User: The target is an Arc-like DNA binding domain-containing protein from Acinetobacter.

Target sequence: MNQRDPQYKLRWSEELRDKIAQSAKEHNRSMNADIVARLEQSFDAQNHDEIIGKIPTENLMMELSYRFKGFTIAVMEKQDDKKSP

Starting minibinder: SLADYHISNVFEAKKNGGFNLVLANPELGLERTVDLQKYSPEEIIKIAAEFGFKKKDVENLLEVMASPIMAAAAREALKSFGDRELVLVANQ

Co-folded model of the target and the binder:
């Protein structure tokens, strides 16, 4: 039933440590919990990307349109100048 | 024309899986990119209000983008349009 979690000594930059510390504070959890959650989310995101990639784009757009209440979704050419057409 | 309305965003998928929200108001000549991972929802709502976006619409947008599956849908949609961008135009 119970297994001891494996341990690993992580070397990381000071900048990354500070980012994780800030993230952990914002999510009200320990740095260890925040690291584990972000790693799990990264693997879940890959699985979600695989599933979503099989859905036709028009179906994705219909669902996004439904969810973004108060907005109209438009597809536009990228603009090179500062002023809209 | 869409240029006559508040143009809320082109989502930019970050390498780390997050998003940038690009806020624009052409009538006021304002544009700002907001990293959704660096600002709290309250801060984002206040920034967006300066652009004329309604609080309830921004709250809903942030709730939708907090969903992992909906974030994946947004990423895939952005990829599907290549040189084009996905724009959310605020309804009147």
């Amino acid at each position: 039933m119970n297994q001891r979690d494996p341990q690993y000594k992580l070397r990381w930059s000071e900048e990354l440590r500070d980012k994780i510390a800030q993230s952990a504070k914002e999510h009200n959890r320990s740095m260890n919990a925040d690291i584990v959650a972000r790693l799990e989310q990264s693997f879940d995101a890959q699985n979600h990307d695989e599933i979503i990639g099989k859905i036709p784009t028009e179906n994705l757009m219909m669902e996004l349109s439904y969810r973004f209440k108060g907005f109209t979704i438009a597809v536009m050419e990228k603009q090179d100048d500062k002023k809209s057409p | 024309s869409l240029a006559d309305y508040h143009i809320s965003n082109v989502f930019e998928a970050k390498k780390n899986g997050g998003f940038n929200l690009v806020l624009a108001n052409p009538e006021l000549g304002l544009e700002r990119t907001v990293d959704l991972q660096k600002y709290s929802p309250e801060e984002i709502i206040k920034i967006a209000a300066e652009f004329g976006f309604k609080k309830k619409d921004v709250e809903n947008l942030l709730e939708v983008m907090a969903s992992p599956i909906m974030a994946a849908a947004a990423r895939e949609a952005l990829k599907s349009f290549g040189d084009r961008e996905l724009v959310l135009v605020a309804n009147q």

All structures and binding outcomes here are computed, not measured. With this binder as the reference, can a candidate with p.Val64Ile and p.Val89Ile out-bind it?

Reply: No, it is predicted to fall far short. Binder Val64 rests against target Arg67 and Phe68, while binder Val89 pairs backbones with target Thr72. With two isoleucines, the binder cannot be placed reliably. An extra methyl group may crowd either site, but the changes are not separated.

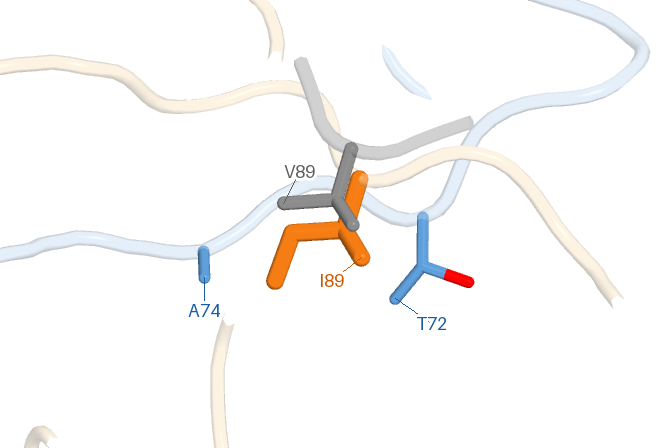
The p.Val89Ile change, old side chain gray and new orange, with target Thr72 and Ala74 in blue. The close-ups each come from a single predicted structure, whose polar contacts are dashed; the description keeps to bonds found in a majority of the models.

User: Do p.Leu2Phe and p.Arg84Gly improve recognition of the target?

Reply: No, predicted recognition worsens. Binder Leu2 touches target Met76, and binder Arg84 lies along target Val75, Met76 and Glu77. One change adds bulk and the other removes a side chain, but the resulting complex is too uncertain to show which matters.

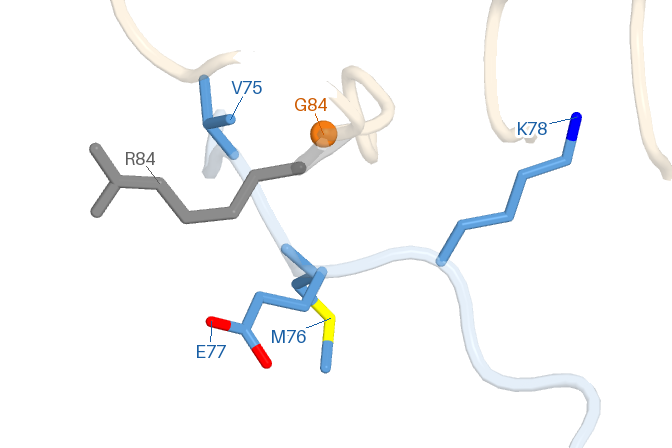
The p.Arg84Gly change beside target Val75 through Lys78.

User: Say whether p.Asp57Ser with p.Val64Trp raises binding.

Reply: It doesn't; it sharply lowers predicted binding. Binder Asp57 meets target Gly70 and Phe71 in the reference, but the candidate has no dependable pose. Tryptophan may be too large for valine's place against target Arg67 and Phe68, though the serine could contribute.

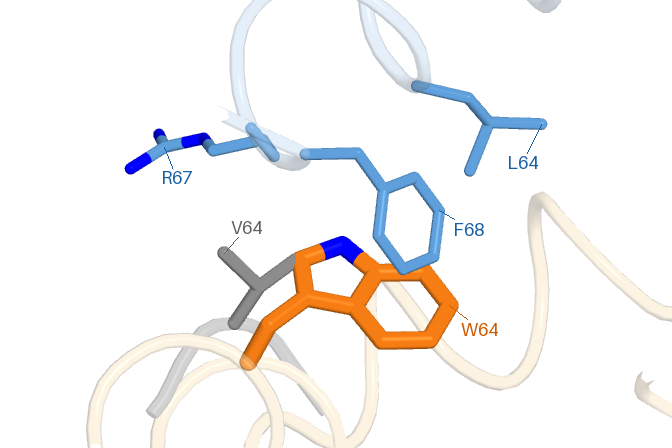
The p.Val64Trp change with target Leu64, Arg67 and Phe68.

User: What does p.Asn91Trp do to the strength of the complex?

Reply: It is predicted to weaken it. Binder Asn91, just past the fourth strand, hydrogen-bonds to target Gly70 and Thr72 and touches Phe71. The new contacts are uncertain, but the bulky indole may fit poorly here.

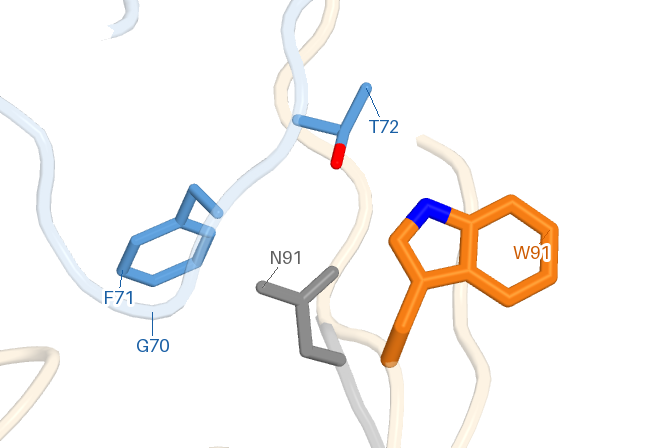
The p.Asn91Trp change near target Gly70, Phe71 and Thr72.

User: Would p.Glu76Ser with p.Ala77Val be worth keeping for binding?

Reply: Yes, predicted binding improves, and this becomes the reference. In the binder's third helix, Ala77 hardly reaches the target, whereas valine nestles against target Leu60, Met61 and Leu64. Serine gives up most of glutamate's contact with target Ile52 and Leu60, and binder Met70 gains target Leu64. Better filling of a hydrophobic patch is plausible, although neither change is isolated.

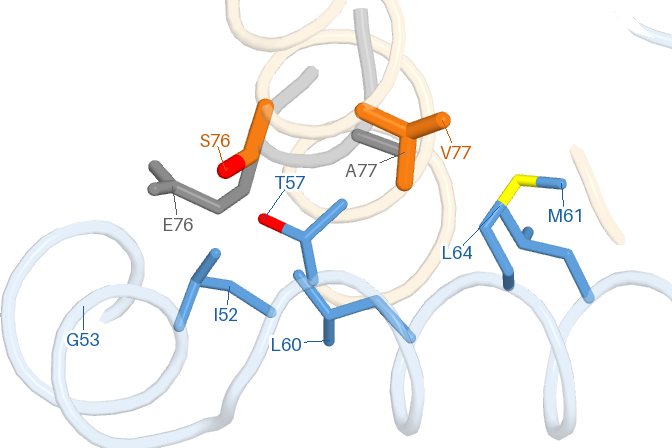
The p.Glu76Ser and p.Ala77Val changes facing target Ile52, Leu60, Met61 and Leu64.

User: For p.Pro68Asp with p.Met70Asp, which way does binding move?

Reply: Steeply downward in the prediction. Binder Pro68 sits against target His48, and binder Met70 against target Leu64 and Arg67. No trustworthy pose emerges with the aspartates, perhaps because burying charges in place of nonpolar groups is costly.

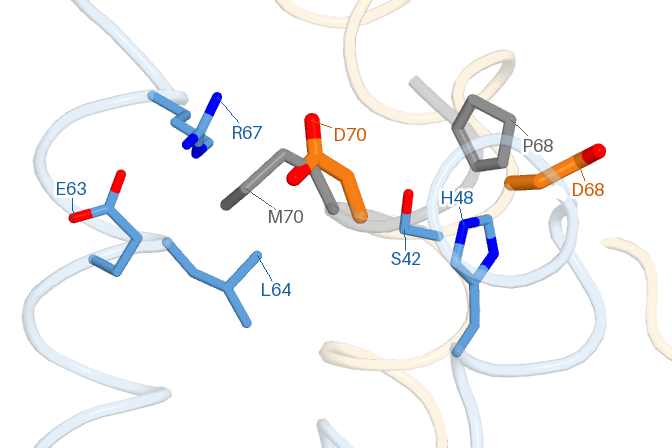
The p.Pro68Asp and p.Met70Asp changes with target His48, Glu63, Leu64 and Arg67.

User: Can the p.Phe81Leu candidate out-bind the reference?

Reply: Yes, it is predicted to, and it becomes the reference. Binder Phe81, ending the third helix, touches target Thr57, Met61 and Val75; leucine keeps only Val75. Binder Val77 picks up target Thr57, while binder Asp83 loses a backbone hydrogen bond to target Lys78. The smaller side chain may let the helix settle, but the contacts alone do not explain the gain.

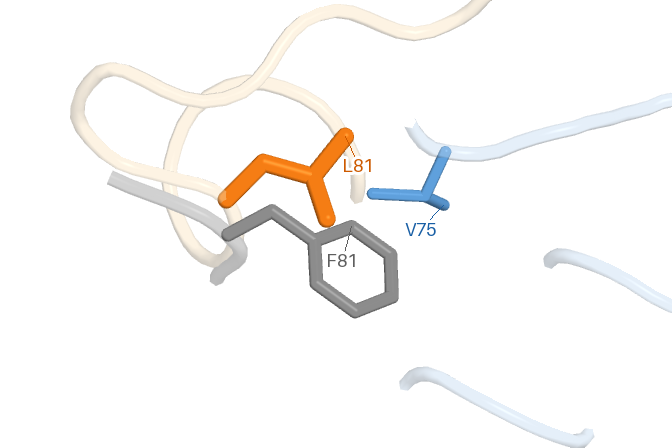
The p.Phe81Leu change beside target Val75, with the old binder overlaid on the new pose.

User: Does p.Glu85Asp confer improved recognition?

Reply: No; predicted recognition is essentially unaffected, so the reference stays. Either binder residue pairs backbones with target Met76 and touches Lys78. Aspartate adds a salt bridge to that lysine, perhaps worth little because water competes for both charges.

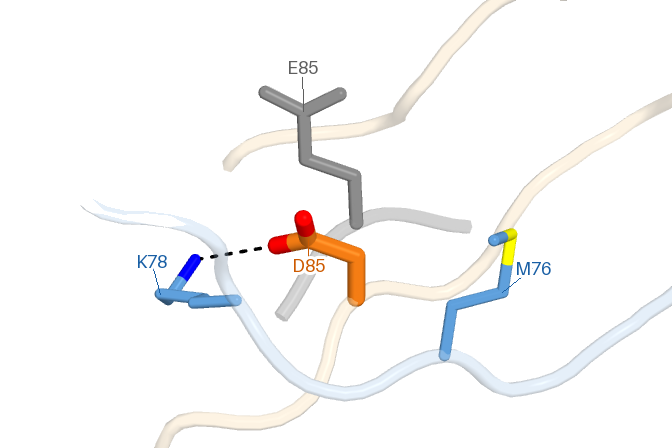
The p.Glu85Asp change with target Met76 and Lys78.

User: Say whether p.Pro68Ala with p.Leu88Ser raises binding.

Reply: It doesn't; modelled binding drops greatly. Binder Leu88 reaches from the fourth strand to target Phe68, Phe71 and Ile73, a hydrophobic cluster that small, polar serine probably suits poorly. The candidate's pose is unreliable, however, and replacing the proline against target His48 may also matter.

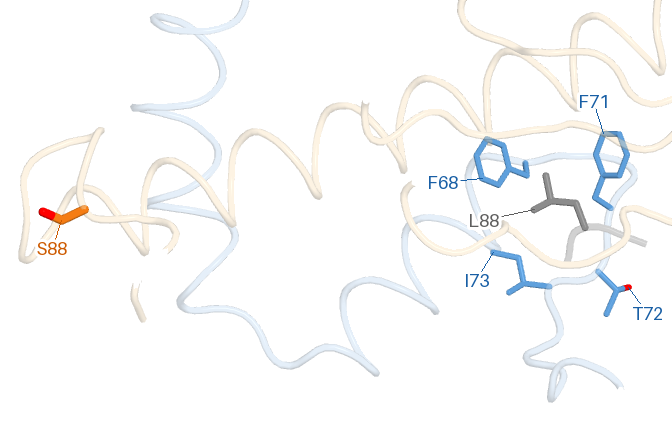
The p.Leu88Ser change, overlaid on the earlier pose, with target Phe68, Phe71 and Ile73.

User: What do p.Asn9Ile and p.Ala74Val do to the strength of the complex?

Reply: They are predicted to strengthen it, and both enter the reference. Binder Asn9, in the first strand, only grazes target Phe71, as binder Ala74 does target Leu64. Isoleucine and valine make full contacts there. Both plausibly bury more hydrophobic surface, though their individual shares are unknown.

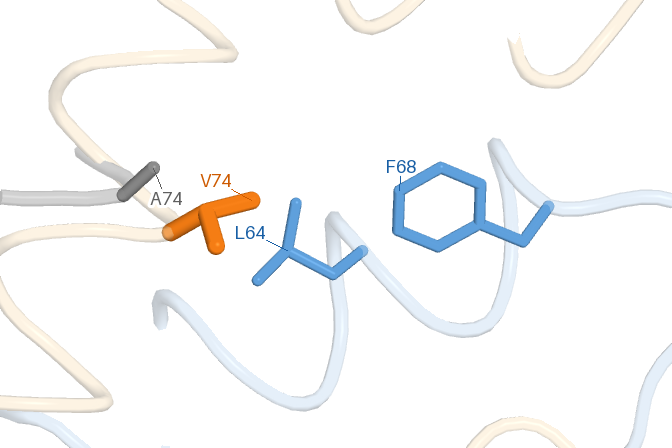
The p.Ala74Val change near target Leu64 and Phe68.

User: Would p.Ser76Gly with p.Asp83Glu be worth adopting?

Reply: Not especially; predicted binding barely changes. Before and after, binder position 76 only skims target Ile52, and binder position 83 target Lys78, so little seems to be at stake.

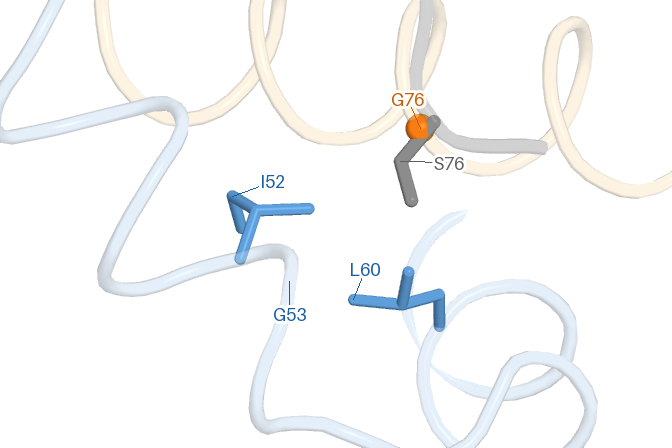
The p.Ser76Gly change with target Ile52, Gly53 and Leu60.

User: For p.Asn60Glu, indicate the direction of any change in binding.

Reply: No clear shift is predicted. Binder Asn60, in the second helix, hydrogen-bonds to the backbone of target Arg67. Glutamate loses that bond and merely brushes target Lys69, suggesting the bond is dispensable.

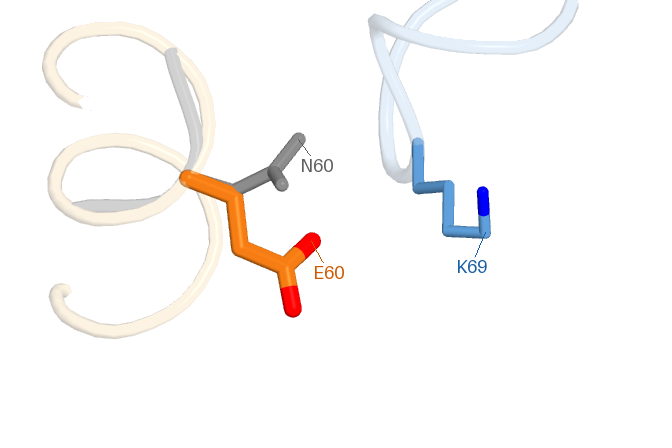
The p.Asn60Glu change near target Lys69, with the old binder overlaid on the new pose.

User: Can p.Ala90Pro out-bind the reference?

Reply: No, it ties in the prediction. Both binder residues lean on target Phe71. Proline often disrupts strands, but may be tolerated because this position ends one, and its neighbours supply the backbone bonds to the target.

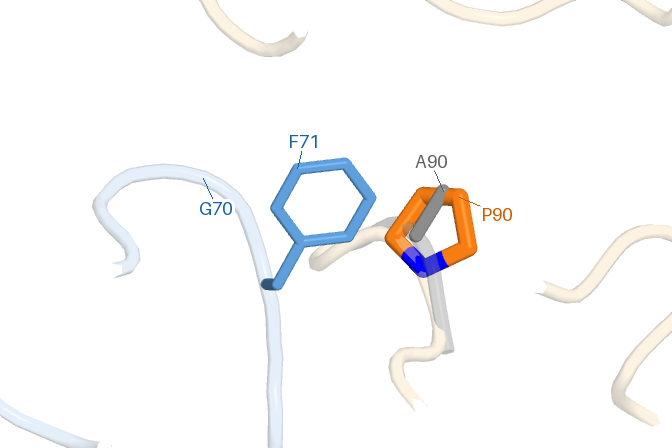
The p.Ala90Pro change beside target Gly70 and Phe71.

User: Does p.Arg84Gly alone improve recognition?

Reply: No; predicted recognition is about the same. Binder Arg84 now lies against target Val75 and Glu77, while glycine scarcely reaches the target. That side chain seems expendable, which casts suspicion on p.Leu2Phe in the earlier pair, although the reference has since changed.

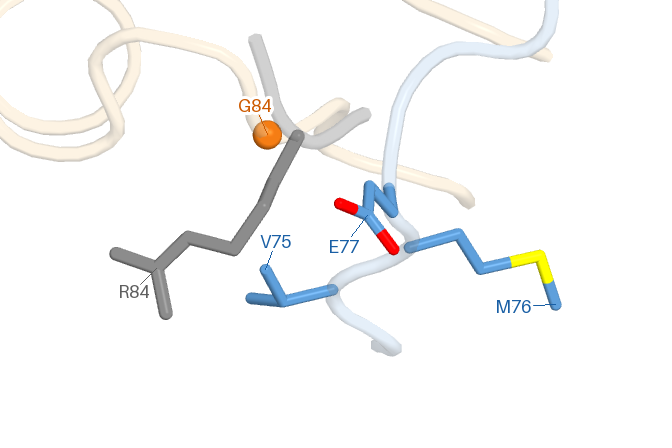
The p.Arg84Gly change with target Val75, Met76 and Glu77.

User: Say whether p.Asp57Thr with p.Asn91Leu raises binding.

Reply: It doesn't; computed binding is flat. Threonine keeps aspartate's contacts with target Gly70 and Phe71, while leucine loses asparagine's hydrogen bonds and finds no stable partner. Unless threonine compensates, tryptophan's penalty at binder position 91 probably reflects bulk more than missing bonds.

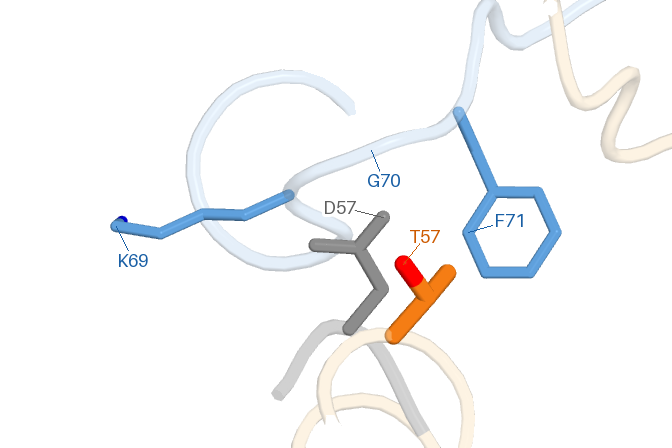
The p.Asp57Thr change near target Lys69, Gly70 and Phe71.

User: What does p.Ala3Leu do to the strength of the complex?

Reply: Nothing notable is predicted. Binder Ala3 touches target Met76, whereas leucine holds no lasting contact, so this loop position appears to contribute little.

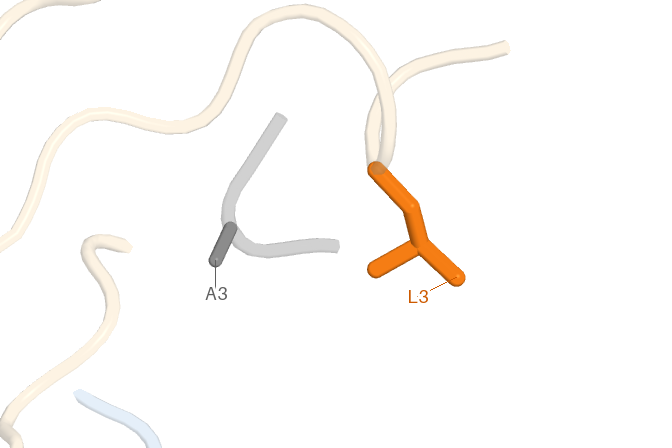
The p.Ala3Leu change, with the old binder overlaid on the new pose and no target residue close enough to draw.

User: If p.Ala90Met were adopted, would it be worth keeping?

Reply: Not especially; expected binding hardly moves. Binder Ala90 rests on target Phe71, but methionine only glances off that ring and target Gly70. Extra hydrophobic length apparently offers nothing without a surface to settle on.

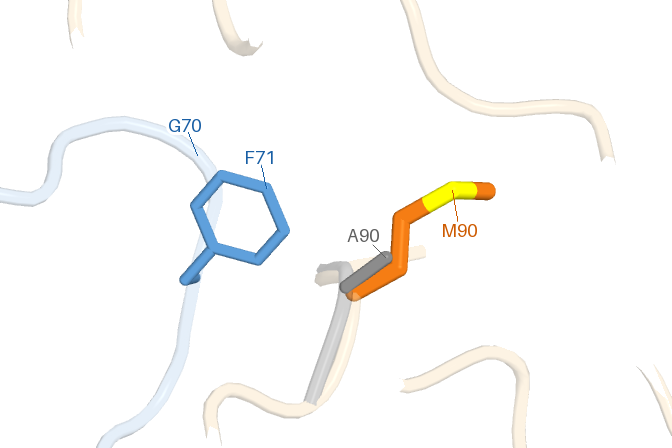
The p.Ala90Met change by target Gly70 and Phe71, with the old binder overlaid on the new pose.

User: For p.Glu85Asp with p.Val89Ala, which way does binding go?

Reply: Neither way appreciably, as modelled. Aspartate again adds a salt bridge to target Lys78, and alanine keeps valine's backbone bond to target Thr72, though binder Asn91 loses its contacts with target Gly70 and Phe71. Binder position 89 seems to work mainly through its backbone.

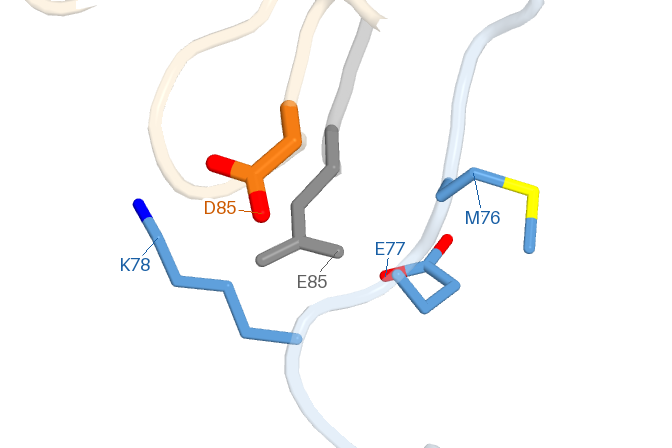
The p.Glu85Asp change alongside target Met76, Glu77 and Lys78.

User: Which candidate ranks best overall?

Reply: The one carrying p.Asn9Ile, p.Ala74Val, p.Glu76Ser, p.Ala77Val and p.Phe81Leu. It is predicted to bind far better than the start, with a confidently modelled interface.

Its sequence: SLADYHISIVFEAKKNGGFNLVLANPELGLERTVDLQKYSPEEIIKIAAEFGFKKKDVENLLEVMASPIMAAAVRSVLKSLGDRELVLVANQ

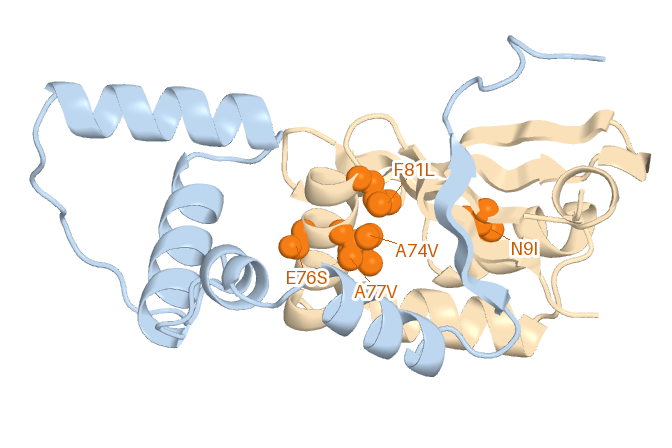
The final complex, target pale blue and binder pale orange, with side chains that differ from the start as orange spheres.

User: What does this target want from a binder?

Reply: The predictions favor a paired strand flanked by closely fitted hydrophobic side chains. The backbones of binder positions 85, 87 and 89 pair with target Met76, Ala74 and Thr72. Binder Ile9, Phe11, Phe53, Leu61, Val64 and Leu88 surround target Phe68 and Phe71. On the binder's third helix, the favored combination has valines at 74 and 77 against target Leu60, Met61 and Leu64, a small residue at 76, and leucine at 81 against target Val75.

They disfavor tryptophan at binder position 91 and, on the evidence of paired changes only, larger residues at 64, aspartates at 68 and 70, and serine at 88. Adding or removing peripheral polar contacts makes little predicted difference, so the preference is for moderately sized nonpolar side chains that cover the target's hydrophobic surface without crowding it.